# Mutating a nanobody against endoribonuclease YbeY

The target was YbeY, a bacterial endoribonuclease, here from an unclassified Desulfotomaculum.

Target sequence: MPVYVSSFLEPGANNEEELVRVTVEAVREVLSWGKASDLAEVSVVFVSEEYIQYLNNLYRKVDSPTDVLAFAMQEGESLVSMEEELILGDVIIALAVAEKQSVEQGHSLEQEVACLVVHGVLHLLGHDHQTDEEETTMREIEKEILEKLGWNVA

Starting design, a 122-residue nanobody: QVQLQESGGGLVQAGGSLRLSCAASGSSIRIAFAGWYRQAPGKEREFVATILPFGRAFYADSVKGRFTISRDNAKNTVYLQMNSLKPEDTAVYYCAVGLPLEADDYPPNRYWGQGTQVTVSS

Predicted complex (target, then binder):
């Protein structure tokens, strides 16, 4: 399962090796849970708060920061039938927002990044949380996956 | 060391077209995603277009429908096709690219080109 991790950040002091490891492991666990093809491809991009706010405004018409955006490649089409080109899409994470949320939640940046990656990849697989039932179900799935990754989820 | 070479700028009459190119050089370079920005004299740099790793593109409202961002991964080159150019599009255009976090020879940072001048005359 190819996982591409990239950064559109200014040079910084974050532990890039640990963030890559956590991201790859989280993506692979979600894809395994969802029984995705071994050829499925996901990209995760770390960006500034300003950049994700810009995307959020352009895509969702909401001019505010957000922690994660997911851009699925398969909107109304079946790409899963093509073993060579199973591109699921892009997950965009605002690292500064994740850092702030990790402090608020009382856990590490790495745990917060894992949470956001799991959430974003579930969206690429077509999961949603528009209703209270969908939200509860998605949170239960996220908890199951995060615990399997070794994170202590409250 | 990553170097970006913008090209394709120049003088064009209103209504004309230009195609900007941004080629990344260096060993083992792979562009993850890219964007184009522009700066007119006396103004702040503004966003023009971006393309995500899997090809989804976003555009500023002022250029939507006239400009197209694209990428050729084999050539490590990003393009901006600019059609129906207006005098208001006159600016220095900068490309920016992001690399994979595991690129051994290069830090995982945003890289900027030197800029290419686009001048649209009426």
């Amino acid at each position: 399962m190819p996982v591409y991790v990239s950064s559109f950040l200014e040079p910084g002091a974050n532990n890039e090796e640990e963030l890559v490891r956590v991201t790859v492991e989280a993506v692979r666990e979600v894809l395994s849970w969802g029984k995705a093809s071994d050829l499925a491809e996901v990209s995760v991009v770390f960006v500034s708060e300003e950049y994700i706010q810009y995307l959020n405004n352009l895509y969702r018409k909401v001019d505010s920061p957000t922690d994660v955006l997911a851009f699925a490649m398969q909107e109304g089409e079946s790409l899963v039938s093509m073993e060579e080109e199973l591109i699921l899409g892009d997950v965009i994470i605002a690292l500064a927002v994740a850092e702030k949320q990790s402090v608020e939640q009382g856990h590490s940046l790495e745990q917060e990044v894992a949470c956001l990656v799991v959430h974003g990849v579930l969206h690429l697989l077509g999961h949603d949380h528009q209703t209270d039932e969908e939200e509860t179900t998605m949170r239960e799935i996220e908890k199951e996956i995060l615990e399997k990754l070794g994170w202590n989820v409250a | 060391q990553v170097q970006l070479q913008e090209s394709g700028g120049g003088l064009v009459q209103a209504g004309g077209s230009l195609r900007l190119s941004c080629a990344a050089s260096g060993s083992s370079i792979r562009i993850a995603f890219a964007g184009w920005y522009r700066q007119a004299p006396g103004k702040e740099r503004e966003f023009v277009a971006t393309i995500l790793p899997f090809g989804r593109a976003f555009y500023a409202d002022s250029v939507k429908g006239r400009f197209t961002i694209s990428r050729d991964n084999a050539k490590n080159t990003v393009y901006l096709q600019m059609n129906s150019l207006k005098p208001e599009d006159t600016a220095v255009y900068y490309c920016a690219v992001g690399l994979p976090l595991e690129a051994d020879d290069y830090p995982p940072n945003r890289y900027w080109g030197q800029g290419t001048q686009v001048t649209v005359s009426s």

The site spanned target strands (including Y4–S7, E41–V45 and F71), helical residues (including V20, Y51 and L58) and loops (including F8–P11 and E75). Both chains are numbered sequentially, without an antibody scheme. Every structure and effect below came from a prediction model, and none was measured.

## 1. L101G

Binder L101, in CDR3, lay against target V5, S6, S7, V20 and F46 and shared a backbone hydrogen bond with V5. The model suggested that L101G may render the binder less potent than the starting design. Glycine kept the bond but lost all the packing, so this spot probably needed a side chain to fill it.

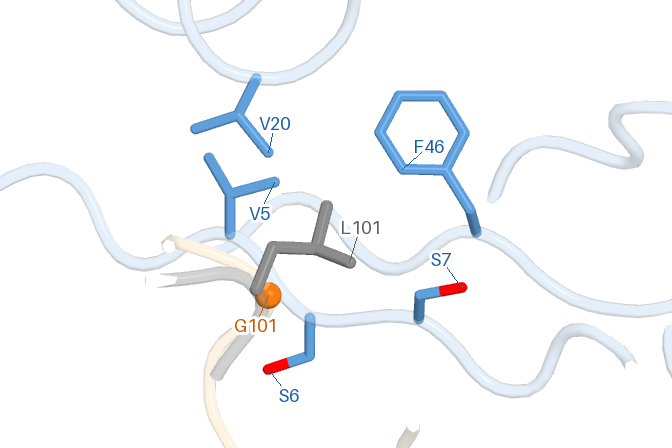
L101G beside target V5, S6, S7, V20 and F46, with the old side chain gray, the new one orange and target residues blue. Only one of the repeated predictions is pictured each time, with dashes for its possible hydrogen bonds; the description keeps to bonds found in a majority of the models.

## 2. L99E and P108D

In CDR3, binder L99 grazed target S6 and S7, while P108 met target E16 and hydrogen-bonded to S7 through its backbone. It seemed from the prediction that this mutant bound far less strongly than the starting design. No reliable pose emerged. An aspartate near target E16 might be repelled, but the two mutations could not be separated.

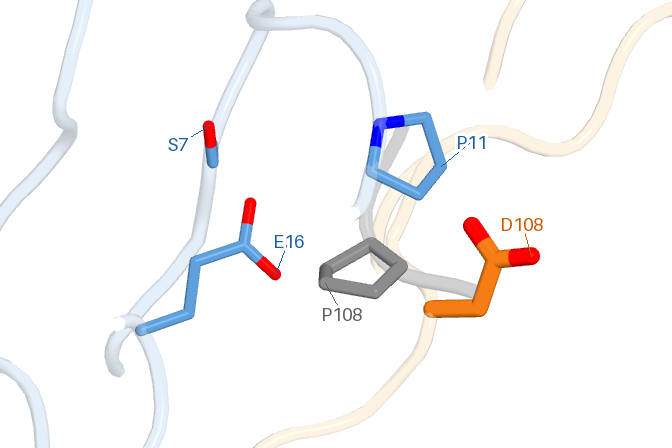
P108D with target S7, P11 and E16.

## 3. L52Q and F54S

In CDR2, binder L52 touched target F71, D90 and I92, and F54 covered target Y4, E41–S43, I87, G89 and D90. The model output was severely impaired binding. The mutant could not be placed with confidence, plausibly because two hydrophobic anchors became polar at once.

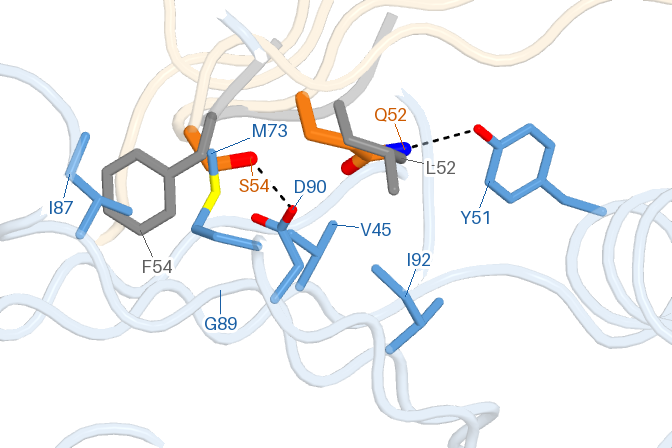
L52Q and F54S near target V45, Y51, M73, I87, G89, D90 and I92.

## 4. R56I and N109T

Binder R56, in CDR2, rested on target F71 and formed a salt bridge with E75; N109, in CDR3, touched target P11. Were the binder to take on both mutations, the predicted result would be a large loss of binding. The pose became uncertain. Isoleucine cannot form the salt bridge, though N109T may also have contributed.

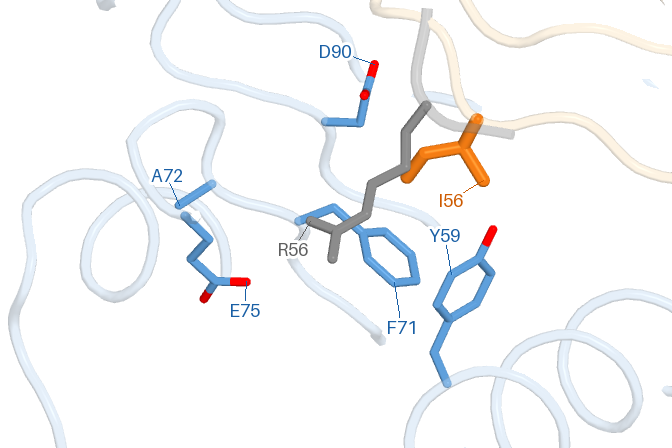
R56I with target Y59, F71, A72, E75 and D90.

## 5. P53F and R56V

Binder P53, in CDR2, sat on target S43 and V45, close to where R56 engaged target F71 and E75. By the prediction, this pair may render the binder much less potent than the starting design. No credible complex was found. Crowding by phenylalanine, loss of the positive charge, or both could have been responsible.

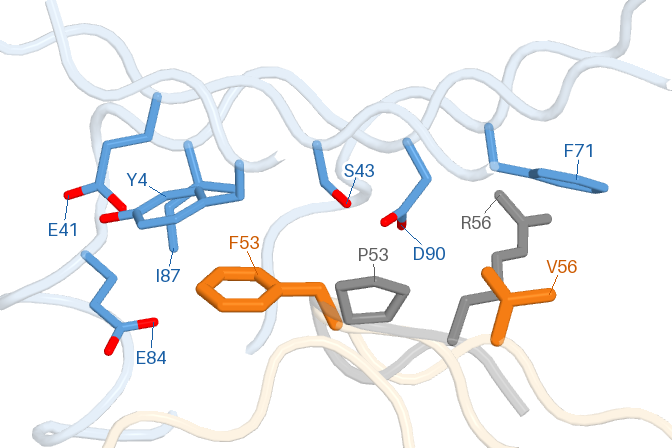
P53F and R56V near target Y4, E41, S43, F71, E84, I87 and D90.

## 6. R56S

This mutant changed only binder R56, the partner of target F71 and E75. It appeared in the model to bind far less strongly than the starting design. Serine lost both contacts and merely brushed target M73 and D90. Binder F58 also left target L58, and binder P108 lost its bond to target S7. Arginine's reach and charge likely mattered, consistent with both double mutants that removed it.

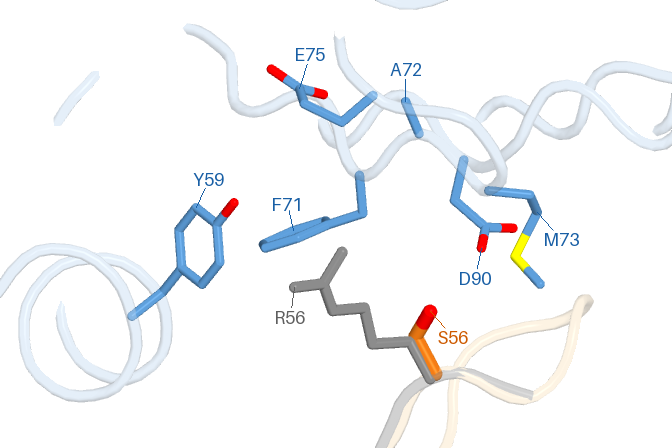
R56S with target Y59, F71, A72, M73, E75 and D90.

## 7. L101Y

Tyrosine replaced binder L101, which lay between target V5–S7, V20 and F46. The model output was improved binding, and this mutant became the best design so far. Y101 kept those contacts and the backbone bond to target V5, and also reached E16. The larger ring probably filled space that leucine only partly occupied and glycine left empty.

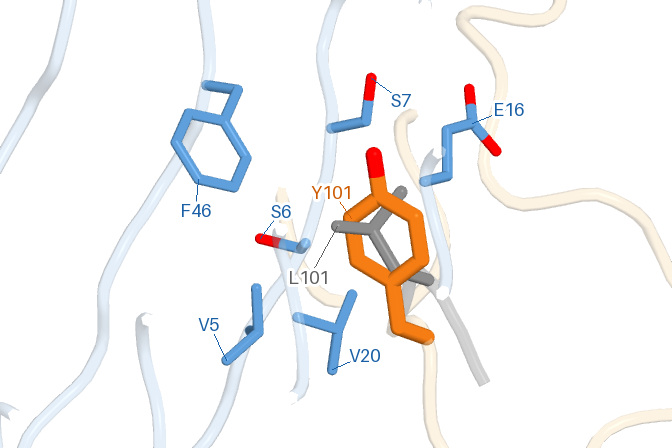
L101Y with target V5, S6, S7, E16, V20 and F46.

## 8. Y101P

Binder Y101 paired its backbone with target V5 and set its ring near E16, V20 and F46. With proline there, the expected result was a large loss of binding against the best design so far. The model gave no trustworthy pose. Proline lacks both the ring's bulk and a backbone NH, and may have disrupted the pairing that even glycine kept.

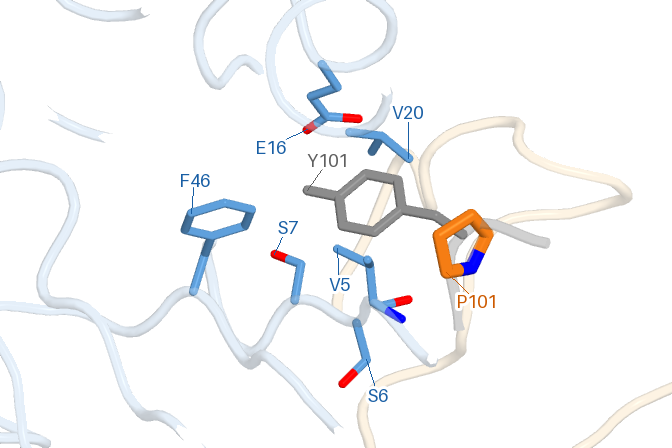
Y101P laid onto the earlier design's pose, with target V5, S6, S7, E16, V20 and F46.

## 9. A32N and P108R

Binder A32, in CDR1, only grazed target S6, and the P108 backbone bonded to target S7. The model indicated that these mutations may render the binder far less potent than the best design so far. N32 found no stable partner, while R108 lost the bond and skimmed target P11. Binder N109 shifted from target P11 to S7. Losing proline's rigidity may have rearranged CDR3, though neither mutation was isolated.

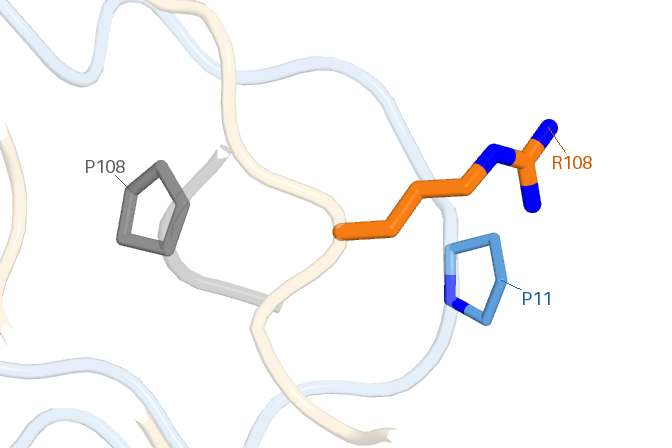
P108R near target P11, with the old binder laid onto the new pose.

## 10. P53S

Binder P53 lay against the target strand at S43 and V45. It seemed that the serine mutant bound much less strongly than the best design so far, as modelled. S53 gained hydrogen bonds to target S43 and D90 but lost the proline's packing, and binder F54 came away from target D90. The new bonds apparently did not make up for a compact, nonpolar ring that stiffened the loop.

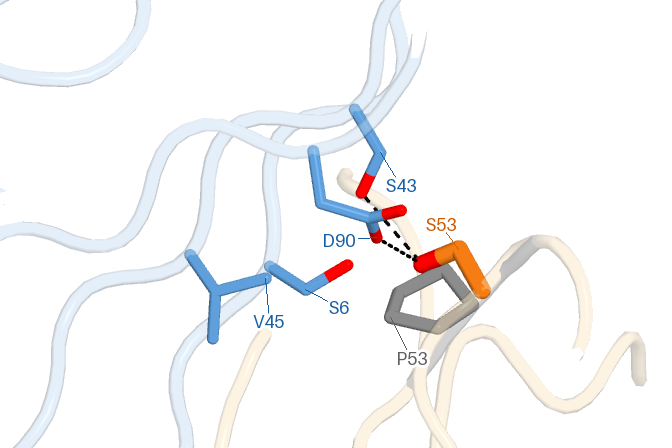
P53S with target S6, S43, V45 and D90.

## 11. L52R

Binder L52 nestled among target F71, D90 and I92. The model output for L52R was greatly impaired binding, and the complex had no dependable pose. Despite the nearby target aspartate, this spot likely suited a hydrophobic side chain better than a long, charged one.

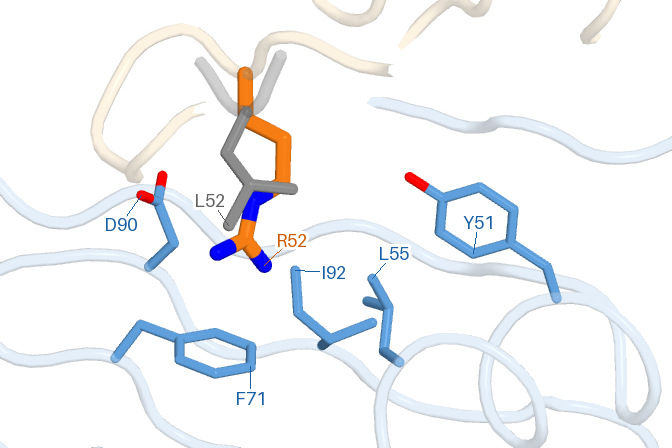
L52R laid onto the earlier design's pose, with target Y51, L55, F71, D90 and I92.

## 12. A32N and F33I

In CDR1, binder A32 lightly touched target S6, and F33 contacted target F8, V45 and Y51. Were the binder to take on both mutations, the predicted result would be an improvement in binding. This mutant became the best design so far, retaining Y101. N32 hydrogen-bonded to target S6, and I33 kept the phenylalanine's partners. Either the new bond or a better fit could explain the gain. A32N was at least tolerable with binder P108 intact.

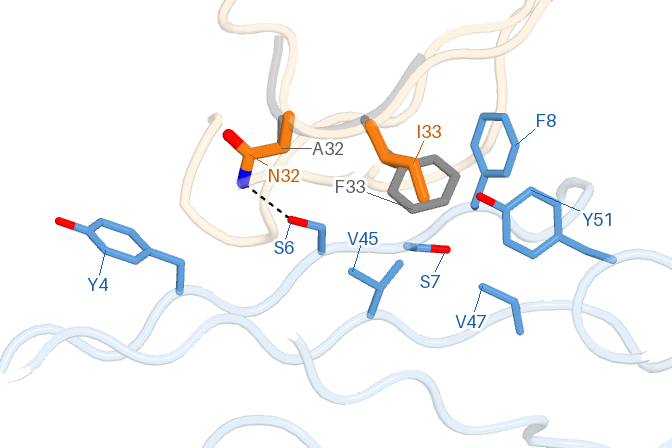
A32N and F33I with target Y4, S6, S7, F8, V45, V47 and Y51.

## 13. F54Y and P100L

Binder F54 spread across target Y4, E41–S43, I87, G89 and D90, while P100, in CDR3, barely met target V5 and S6. The prediction left this mutant about as potent as the best design so far, and it was not kept. The tyrosine retained much of the packing and hydrogen-bonded to target E41, and L100 reached target Y4. The backbone bonds from binder 54 to target D90 and binder P108 to target S7 disappeared, so gains and losses may have cancelled.

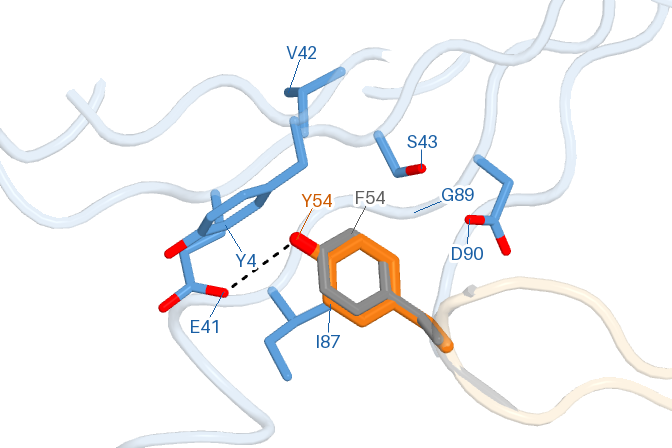
F54Y with target Y4, E41, V42, S43, I87, G89 and D90.

## 14. N32S and A96Y

Binder N32 bonded to target S6, and A96, at the base of CDR3, touched target F8. In the model, this mutant seemed to bind less strongly than the best design so far. Both contacts survived, but binder W112 lost a hydrogen bond to target E10. The bulky tyrosine may have disturbed that region, although N32S could not be excluded.

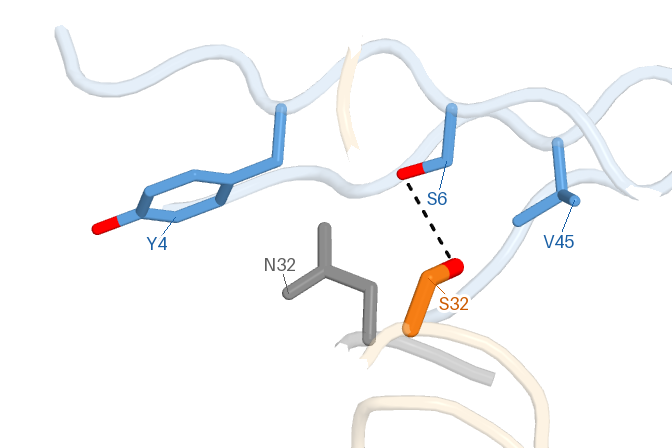
N32S with target Y4, S6 and V45.

## 15. I33F and R110L

Binder I33 contacted target F8, V45 and Y51. R110, in CDR3, lay on target F8, paired backbones with L9 and formed a salt bridge with E10. The model output was sharply impaired binding. L110 kept the backbone bond but not the bridge, and F33 missed target Y51. Bonds from binder W112 to target E10 and binder F54 to target D90 also vanished. Earlier designs had tolerated F33, making the lost charge a plausible but unisolated cause.

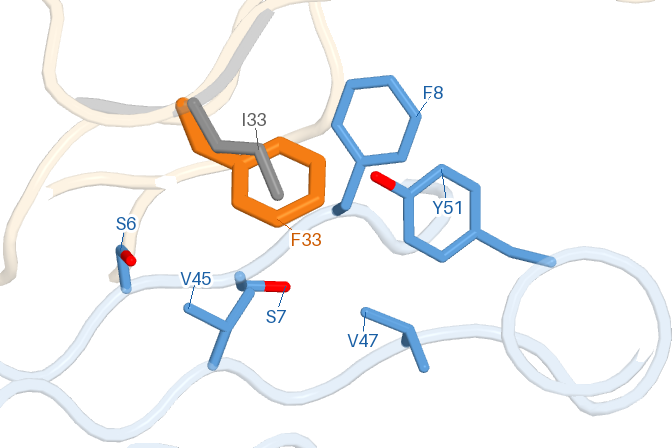
I33F with target S6, S7, F8, V45, V47 and Y51.

## 16. F54N

Binder F54 covered the target surface from Y4 and E41–S43 to I87, G89 and D90. With asparagine there, the computed result was a loss of binding against the best design so far. N54 hydrogen-bonded to target D90 and the F71 backbone but gave up most of that surface, and binder L52 lost target D90 and I92. Polar bonds seemingly could not replace a broad aromatic ring.

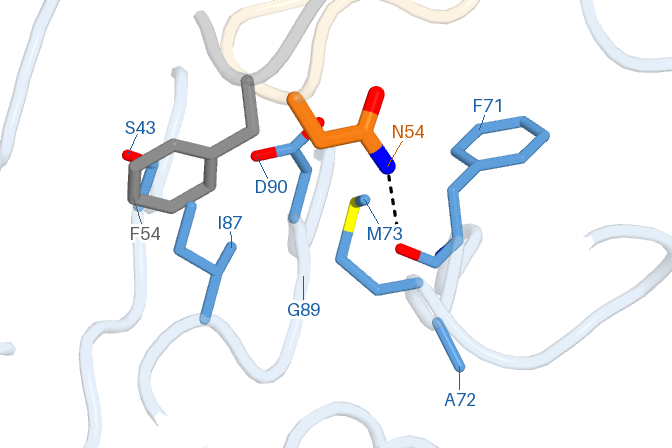
F54N with target S43, F71, A72, M73, I87, G89 and D90.

## 17. F58P

Binder F58, in CDR2, lay against target L55, L58, Y59 and F71. The model suggested that F58P may render the binder less potent than the best design so far. Proline reached only target L55 and Y59, and binder L52 lost target I92. The smaller ring probably underfilled this hydrophobic patch.

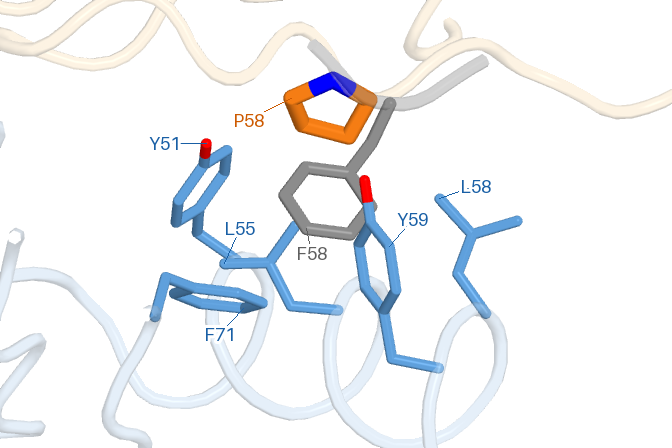
F58P with target Y51, L55, L58, Y59 and F71.

## The best design

Mutant 12 was the best overall, carrying A32N, F33I and L101Y. It had a confidently modelled interface and was predicted to bind far better than the starting design.

Final sequence: QVQLQESGGGLVQAGGSLRLSCAASGSSIRINIAGWYRQAPGKEREFVATILPFGRAFYADSVKGRFTISRDNAKNTVYLQMNSLKPEDTAVYYCAVGLPYEADDYPPNRYWGQGTQVTVSS

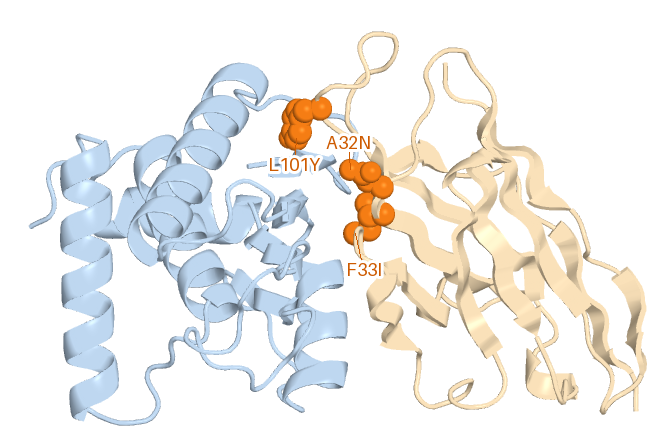
The final complex, with the target pale blue, the binder pale orange and side chains that differ from the start as orange spheres.

## What the predictions favored

In CDR2, the predictions favored hydrophobic packing: binder L52 against target F71 and I92, P53 on target S43 and V45, an aromatic at 54 over target V42, I87 and G89, and F58 on target L55, L58 and Y59. Binder R56 supplied a long, positive side chain for target E75.

In CDR3, they favored a large side chain at 101, with tyrosine the best tried, near target V20 and with its backbone paired to V5. Designs retaining binder P108, a small A96 and R110 opposite target E10 also fared better, though those positions changed only in double mutants. In CDR1, N32 and I33 were favored as a pair, facing target S6, F8, V45 and Y51.

The predictions argued against glycine or proline at binder 101, proline at 58, charge at 52 and removal of R56. They also disfavored trading the packing at 53 or 54 for small polar side chains, even when new hydrogen bonds formed.